# Reading a minibinder interface on a family 19 glycoside hydrolase

An isoleucine at the start of a helix gives this site its character, offering a partner both a greasy side chain and an accessible stretch of backbone. It belongs to the target, a glycoside hydrolase family 19 catalytic domain-containing protein from Sphingomonadales.

Target sequence: MTFDPTKFFATLRIKLGRLSQLQVNGFNAVLKACEGAPLSYAAYMLATAWHETGATMQPVRESPNASEAWRKKNLRYWPHYGRGYVQVTWPKNYAWLDAEAAASGLTQPGDILANLDLAMRPDIAALALRKGMEEGRYDAQGKKMSQRLPAQGAASITQYINARYLVNVQDRAAMVAGYAKIFENALLDGGWK

Starting minibinder, 63 residues: GMPDDDEYYVLIVWYRKNGKRVRKVYTFPNADDPRMKVTAKEVIDALKEELGVEEYRIERKRK

A model of the two together, with the target as the first chain:
Amino acid sequence: MTFDPTKFFATLRIKLGRLSQLQVNGFNAVLKACEGAPLSYAAYMLATAWHETGATMQPVRESPNASEAWRKKNLRYWPHYGRGYVQVTWPKNYAWLDAEAAASGLTQPGDILANLDLAMRPDIAALALRKGMEEGRYDAQGKKMSQRLPAQGAASITQYINARYLVNVQDRAAMVAGYAKIFENALLDGGWK
Amino acid sequence: GMPDDDEYYVLIVWYRKNGKRVRKVYTFPNADDPRMKVTAKEVIDALKEELGVEEYRIERKRK
Repeated sequence: MTFDPTKFFATLRIKLGRLSQLQVNGFNAVLKACEGAPLSYAAYMLATAWHETGATMQPVRESPNASEAWRKKNLRYWPHYGRGYVQVTWPKNYAWLDAEAAASGLTQPGDILANLDLAMRPDIAALALRKGMEEGRYDAQGKKMSQRLPAQGAASITQYINARYLVNVQDRAAMVAGYAKIFENALLDGGWK
Repeated sequence: GMPDDDEYYVLIVWYRKNGKRVRKVYTFPNADDPRMKVTAKEVIDALKEELGVEEYRIERKRK
């Protein structure tokens, strides 16, 4: 049984309306990175990417409308500010991502450290989303995805609300949970486990 | 159109847990935020179903 993206996107269009090609490209990048993940994990990672990109599904730079000069002046952690689907921030997380992307065959060791904007390349951004959230790298309490979401089947709305801690915040937790239920239903319609 | 960024709304729910009345508050962006398009209704309906919500209120707020 293979996942059917046509059915997945048909369900999404019912709930969200027309999707741009850039949005579809972003969904596909995240879906590829989520291959083999439990249903609720894929649903929540899609919801996180949707929320963090302002619904564009394109990887973003922290303060995307600001100049680099502004970011240098105002962001204490510059140049290692947030990038991607999950806002990878701080030198240690960039070092981790550099190693993880190289181990996954996406880059050579050191590539990301030499050019931090590679964290916004969709395949690398989606890797950071999946591996970082699964491992609890960004979690406010150090918990892994397996500690907040069920290993099989649908998650409850309160489980998705509590999953917001996986990205070190609680802001908008109910809204992101609502999108997770939408994406969960679309994944099911496409034949995701 | 883009909503007024200074406005948002809260959903307040009351339900019973172990016989005691519990109050929870959830914050949403304002109703016209594109990220909010369809999610508030689904969240409210799911909370009612999961928790057995006895009462809820929606209040518009300004930052």

All structures and binding outcomes here are computed predictions, and only experiments could confirm them.

The starting binder meets the target with two elements. On strand 2, Tyr26, Phe28 and Pro29 cover target Ile161, Arg172, Ala174 and Met175. Helix 1 contributes Met36, Thr39, Glu42, Val43, Ala46, Leu47 and Glu50, the last three gathered around that isoleucine, target Ile157. Each step makes one mutation in the running best and is compared with it.

## 1. E50Y

E50Y, in binder helix 1, is strongly disfavored by the calculation. Glu50 hydrogen-bonds to target Ser156 and Thr158 and to the backbone of Ile157 and Thr158. With tyrosine, the binder cannot be placed reliably. A carboxylate suits the free backbone NH groups at the start of a helix, and a bulky, neutral ring probably cannot take over that role.

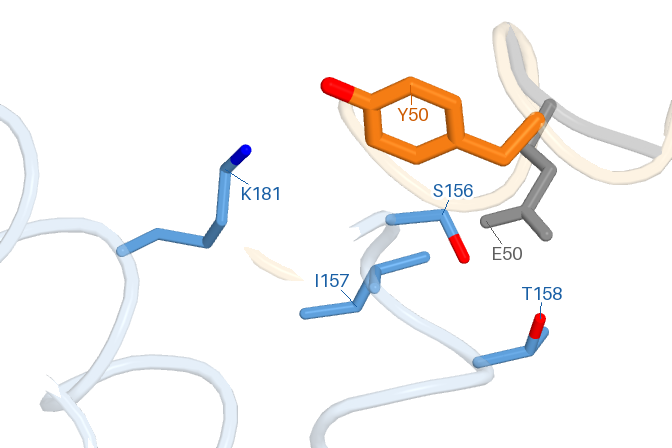
E50Y laid onto the earlier pose near target Ser156, Ile157 and Thr158, with the old side chain gray, the new one orange and target residues blue. Only one of the repeated predictions is pictured each time, with dashes for its possible hydrogen bonds; the text follows the consensus of the predictions, so the two can differ.

## 2. P34L

The calculation is essentially indifferent to P34L. Neither proline nor leucine makes lasting contact with the target from this binder loop, so the extra hydrophobic surface apparently goes unused. Elsewhere, binder Glu50 loses its hydrogen bond to target Ser156. Proline stays.

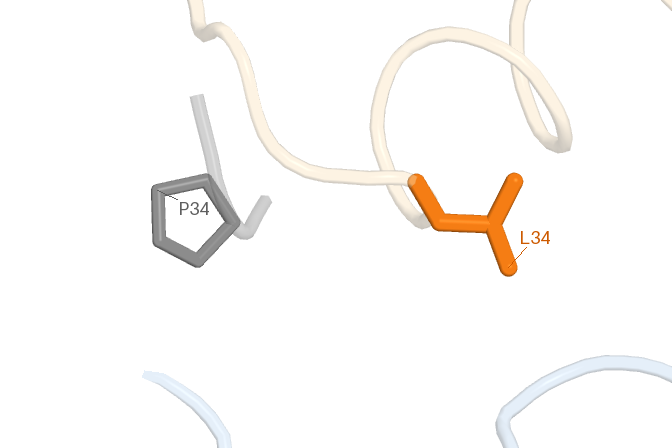
P34L, with the old binder laid onto the new pose and no target residue near enough to draw.

## 3. F28N

On strand 2, F28N is disfavored. The phenyl ring rests against target Ala174 and Met175, whereas the asparagine variant has no dependable binding geometry. A small polar amide is likely a poor partner for two nonpolar side chains.

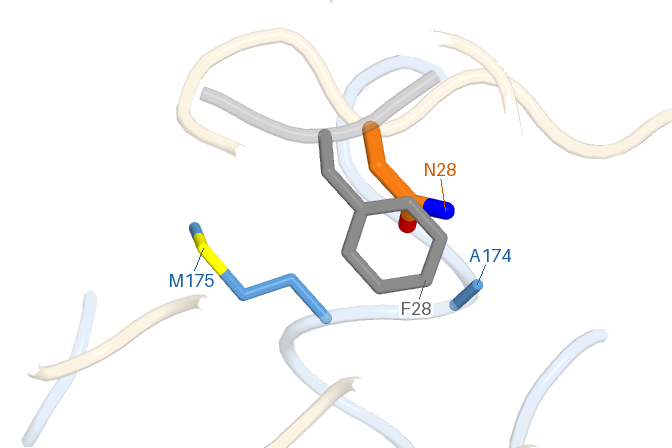
F28N beside target Ala174 and Met175.

## 4. V43E

The calculation heavily disfavors V43E in helix 1. Val43 sits against target Ala174, and glutamate leaves the arrangement of the complex uncertain. The likely cost is stripping water from a charged group to fit it against a nonpolar surface.

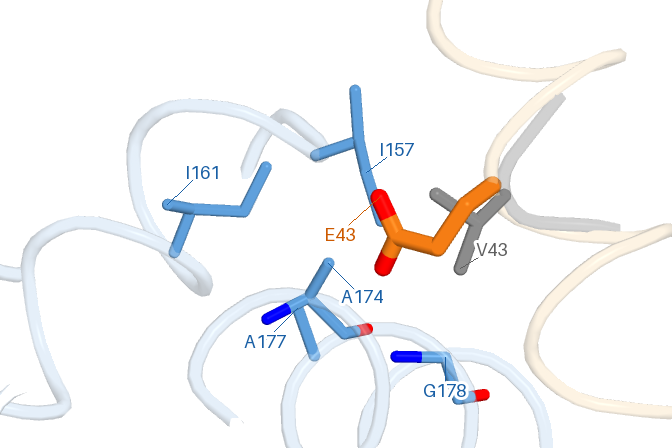
V43E laid onto the earlier pose, with target Ile157, Ile161, Ala174 and Gly178.

## 5. E50N

E50N is also disfavored by a wide margin. The hydrogen bonds from Glu50 to target Ser156, Ile157 and Thr158 give way to a model too uncertain to read. Asparagine can form hydrogen bonds but is shorter and uncharged, which suggests that this position needs reach, charge or both.

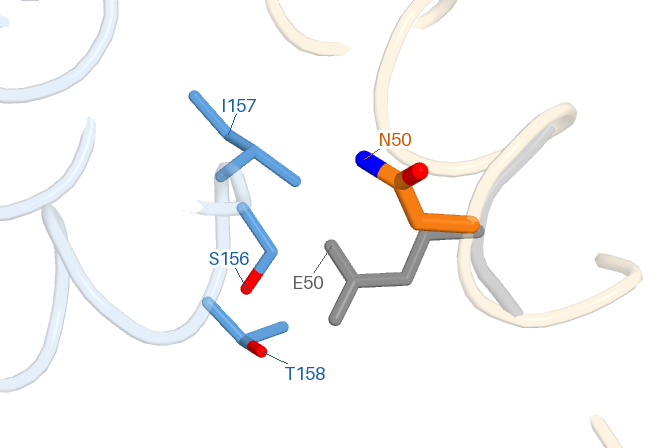
E50N laid onto the earlier pose beside target Ser156, Ile157 and Thr158.

## 6. F28A

Trimming the ring to a methyl group with F28A is disfavored. Where phenylalanine covers target Ala174 and Met175, alanine only grazes Ala174, and the neighboring binder Pro29 loses target Arg172. Since both a small polar and a small nonpolar replacement fall short, the ring's surface seems to matter. The starting design remains the running best.

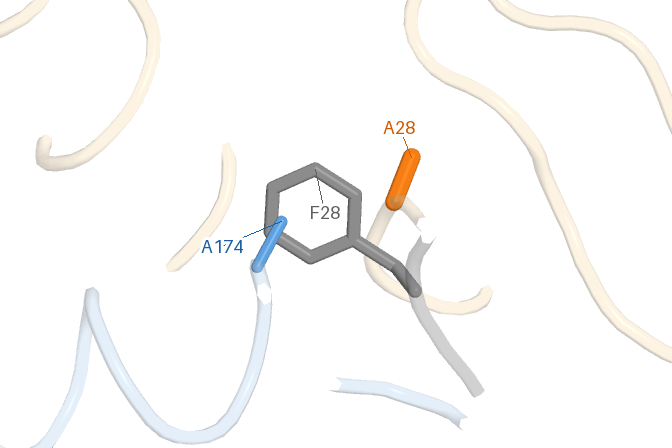
F28A near target Ala174, with the old binder laid onto the new pose.

## 7. I44L

I44L, in helix 1, is strongly favored by the calculation and enters the running best. Neither isomer holds a contact with the target. Elsewhere, binder Arg35 gains packing against target Leu16, while binder Glu50 loses its hydrogen bonds to Ser156 and Thr158.

These contacts do not explain so large a gain. Leucine generally suits helices better than the β-branched isoleucine, so it may steady helix 1 or adjust how it sits in the binder's fold.

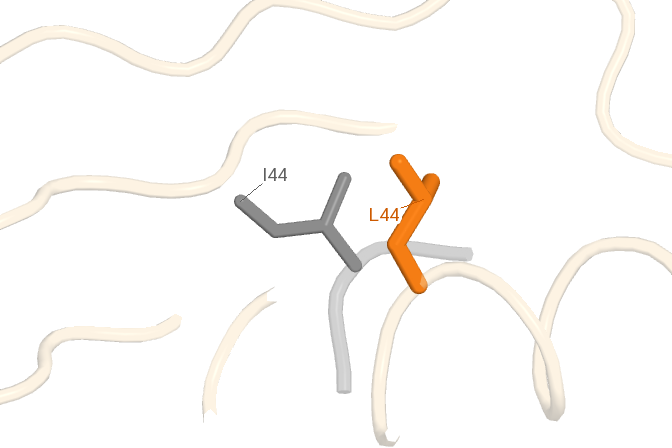
I44L, with no target residue close enough to show.

## 8. Y26V

Against the new running best, Y26V on strand 2 is disfavored. Tyrosine spans target Ile161 and Ala174, but valine merely brushes Ala174. Binder Pro29 also loses target Met175, binder Arg35 moves from Leu16 to Tyr179, and binder Glu42 picks up Gly178. The new contacts apparently do not repay the loss of the ring.

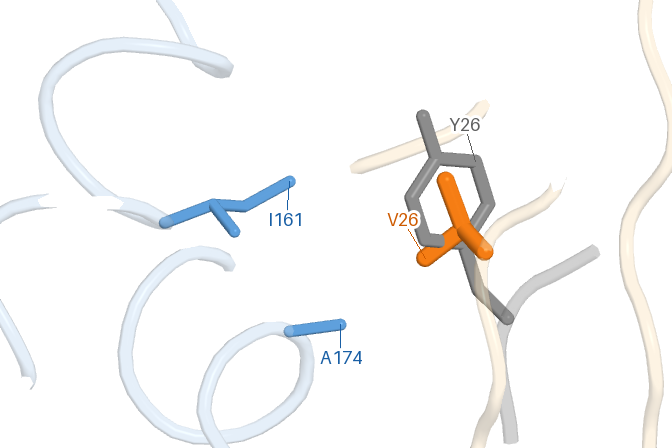
Y26V with target Ile161 and Ala174.

## 9. F28I

F28I comes out sharply disfavored. Isoleucine keeps neither of the ring's contacts with target Ala174 and Met175, and binder Pro29 loses Arg172. Binder Val43 regains target Ala174 and binder Glu50 recovers hydrogen bonds, without rescuing the variant. Taken with asparagine and alanine, this suggests that position 28 needs the reach and flat shape of a ring as well as hydrophobicity.

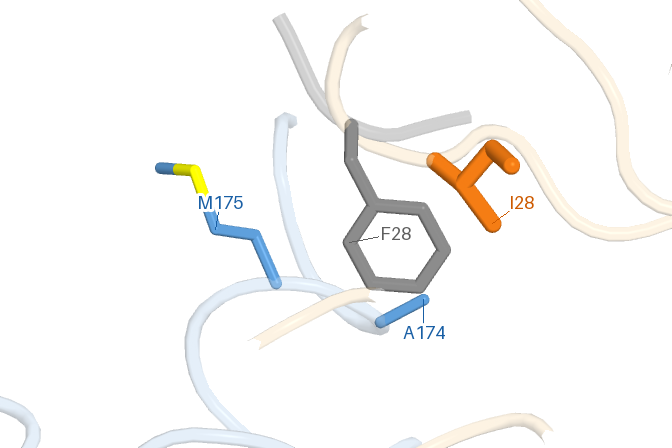
F28I next to target Ala174 and Met175.

## 10. V43W

The calculation strongly disfavors V43W. In the running best, Val43 lies against target Ile157, and with tryptophan no trustworthy placement emerges. The indole is probably too large for the space. Together with the glutamate result, this points to a position that needs a compact, nonpolar side chain.

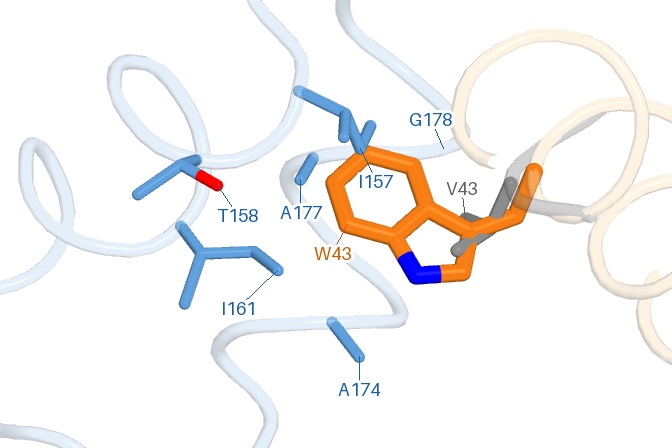
V43W laid onto the earlier pose among target Ile157, Ile161, Ala174 and Gly178.

## 11. E50Q

E50Q, which keeps the side chain's length and removes its charge, is heavily disfavored. In the running best, Glu50 touches target Ser156 and Ile157, hydrogen-bonds to the Ile157 backbone and forms a salt bridge with Lys181. Glutamine bonds to the backbone of Ile157 and Thr158 and to the Thr158 side chain, but has no salt bridge.

Hydrogen bonds alone therefore seem insufficient. Tyrosine, asparagine and glutamine all lack the negative charge, which plausibly complements both the positive end of the target helix and the nearby lysine.

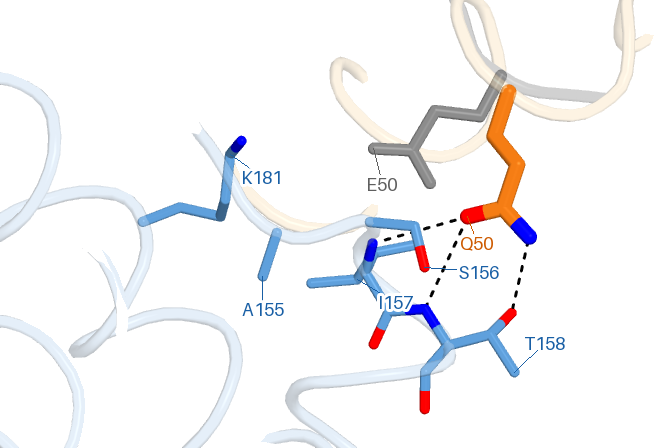
E50Q with target Ser156, Ile157, Thr158 and Lys181.

## 12. E42V

E42V in helix 1 is favored and is carried forward alongside Leu44. Glu42 forms a salt bridge with target Lys15 and touches Ile182. Valine gives up the ion pair and nestles against Lys181 and Ile182. Binder Glu50 also regains packing and hydrogen bonds with target Thr158, while binder Thr39 loses Tyr179.

An exposed salt bridge often contributes little because water competes for both partners. Packing against isoleucine and the hydrocarbon stem of lysine may be worth more here, and the change at Glu50 could help too.

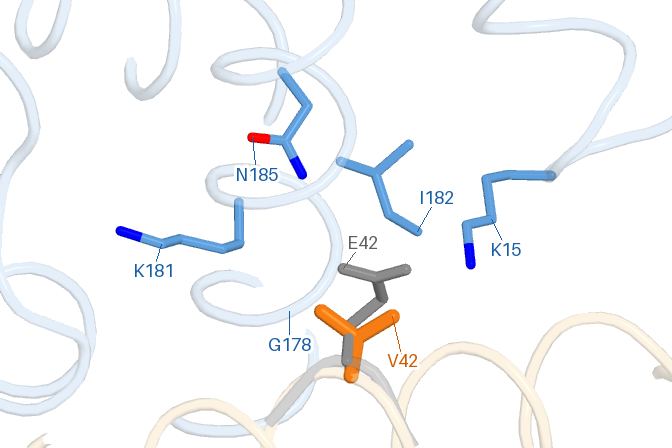
E42V near target Lys15, Lys181 and Ile182.

## 13. T39V

The calculation favors T39V, which joins the running best. In helix 1, Thr39 contacts target Met175 and Gly178, and valine keeps both while restoring contact with Tyr179. The two side chains have nearly the same shape, so exchanging a hydroxyl for a methyl probably gives a better match to this largely nonpolar patch.

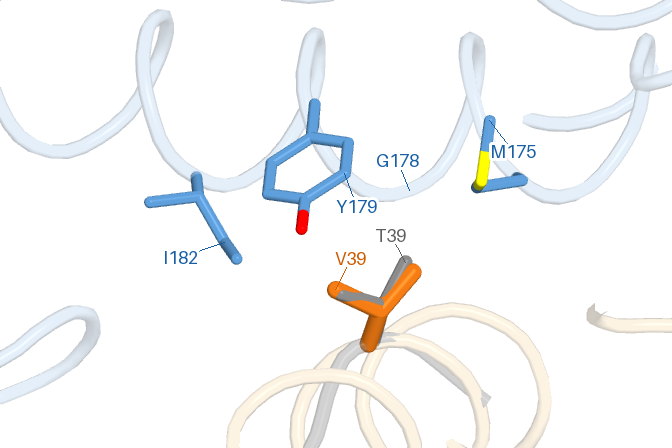
T39V among target Met175, Gly178, Tyr179 and Ile182.

## 14. R35M

R35M in helix 1 is neither favored nor disfavored, so arginine is retained. Arg35 leans on target Leu16 and Trp50, whereas methionine touches Leu16 and Tyr179. Both long, flexible side chains seem to supply comparable packing, with no evident need for the charge.

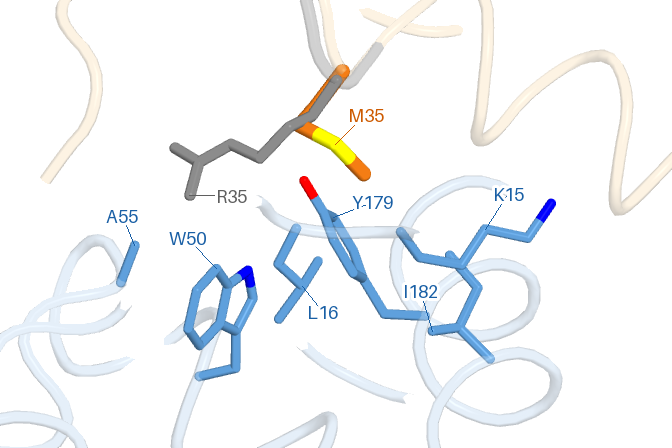
R35M with target Leu16, Trp50 and Tyr179.

## 15. P29E

P29E on strand 2 leaves the prediction about level and is not kept. Proline lies against target Arg172 and Met175, and glutamate trades that packing for a salt bridge with Arg172. The gain and the loss appear to cancel.

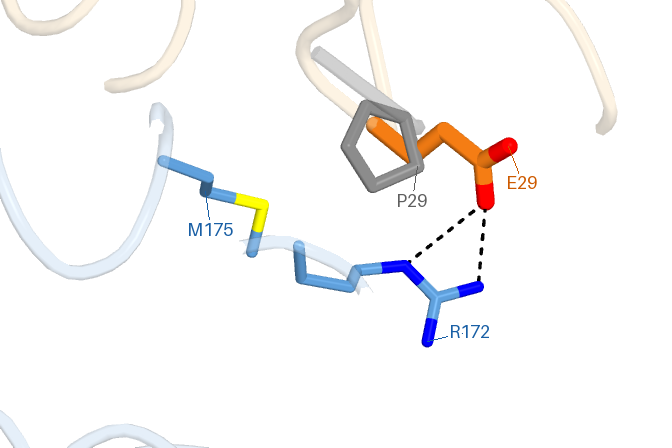
P29E beside target Arg172 and Met175.

## The overall best and what the target wants

The best design of the series carries T39V/E42V/I44L. The calculation strongly favors it over the start and models its interface with confidence.

Final sequence: GMPDDDEYYVLIVWYRKNGKRVRKVYTFPNADDPRMKVVAKVVLDALKEELGVEEYRIERKRK

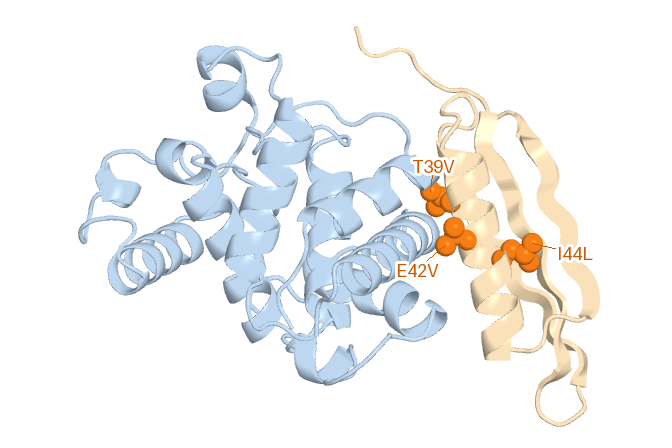
The whole final complex, with the target pale blue, the binder pale orange and the side chains that differ from the start as orange spheres.

The predictions favor a mostly nonpolar interface with a charged anchor. That anchor is binder Glu50, placed against the backbone of target Ile157 and Thr158. On the binder's strand, they favor aromatic rings, with Tyr26 over target Ile161 and Ala174 and Phe28 over Ala174 and Met175. On its helix, they favor compact valines at positions 39, 42 and 43, facing target Tyr179, Ile182 and Ile157 respectively. Leucine is preferred at position 44, although it has no lasting target contact.

Binder positions 29, 34 and 35 each tolerate the one alternative tried. For predicted binding, the changes to avoid are neutralizing position 50, replacing either ring with a smaller side chain, and putting charge or bulk at position 43.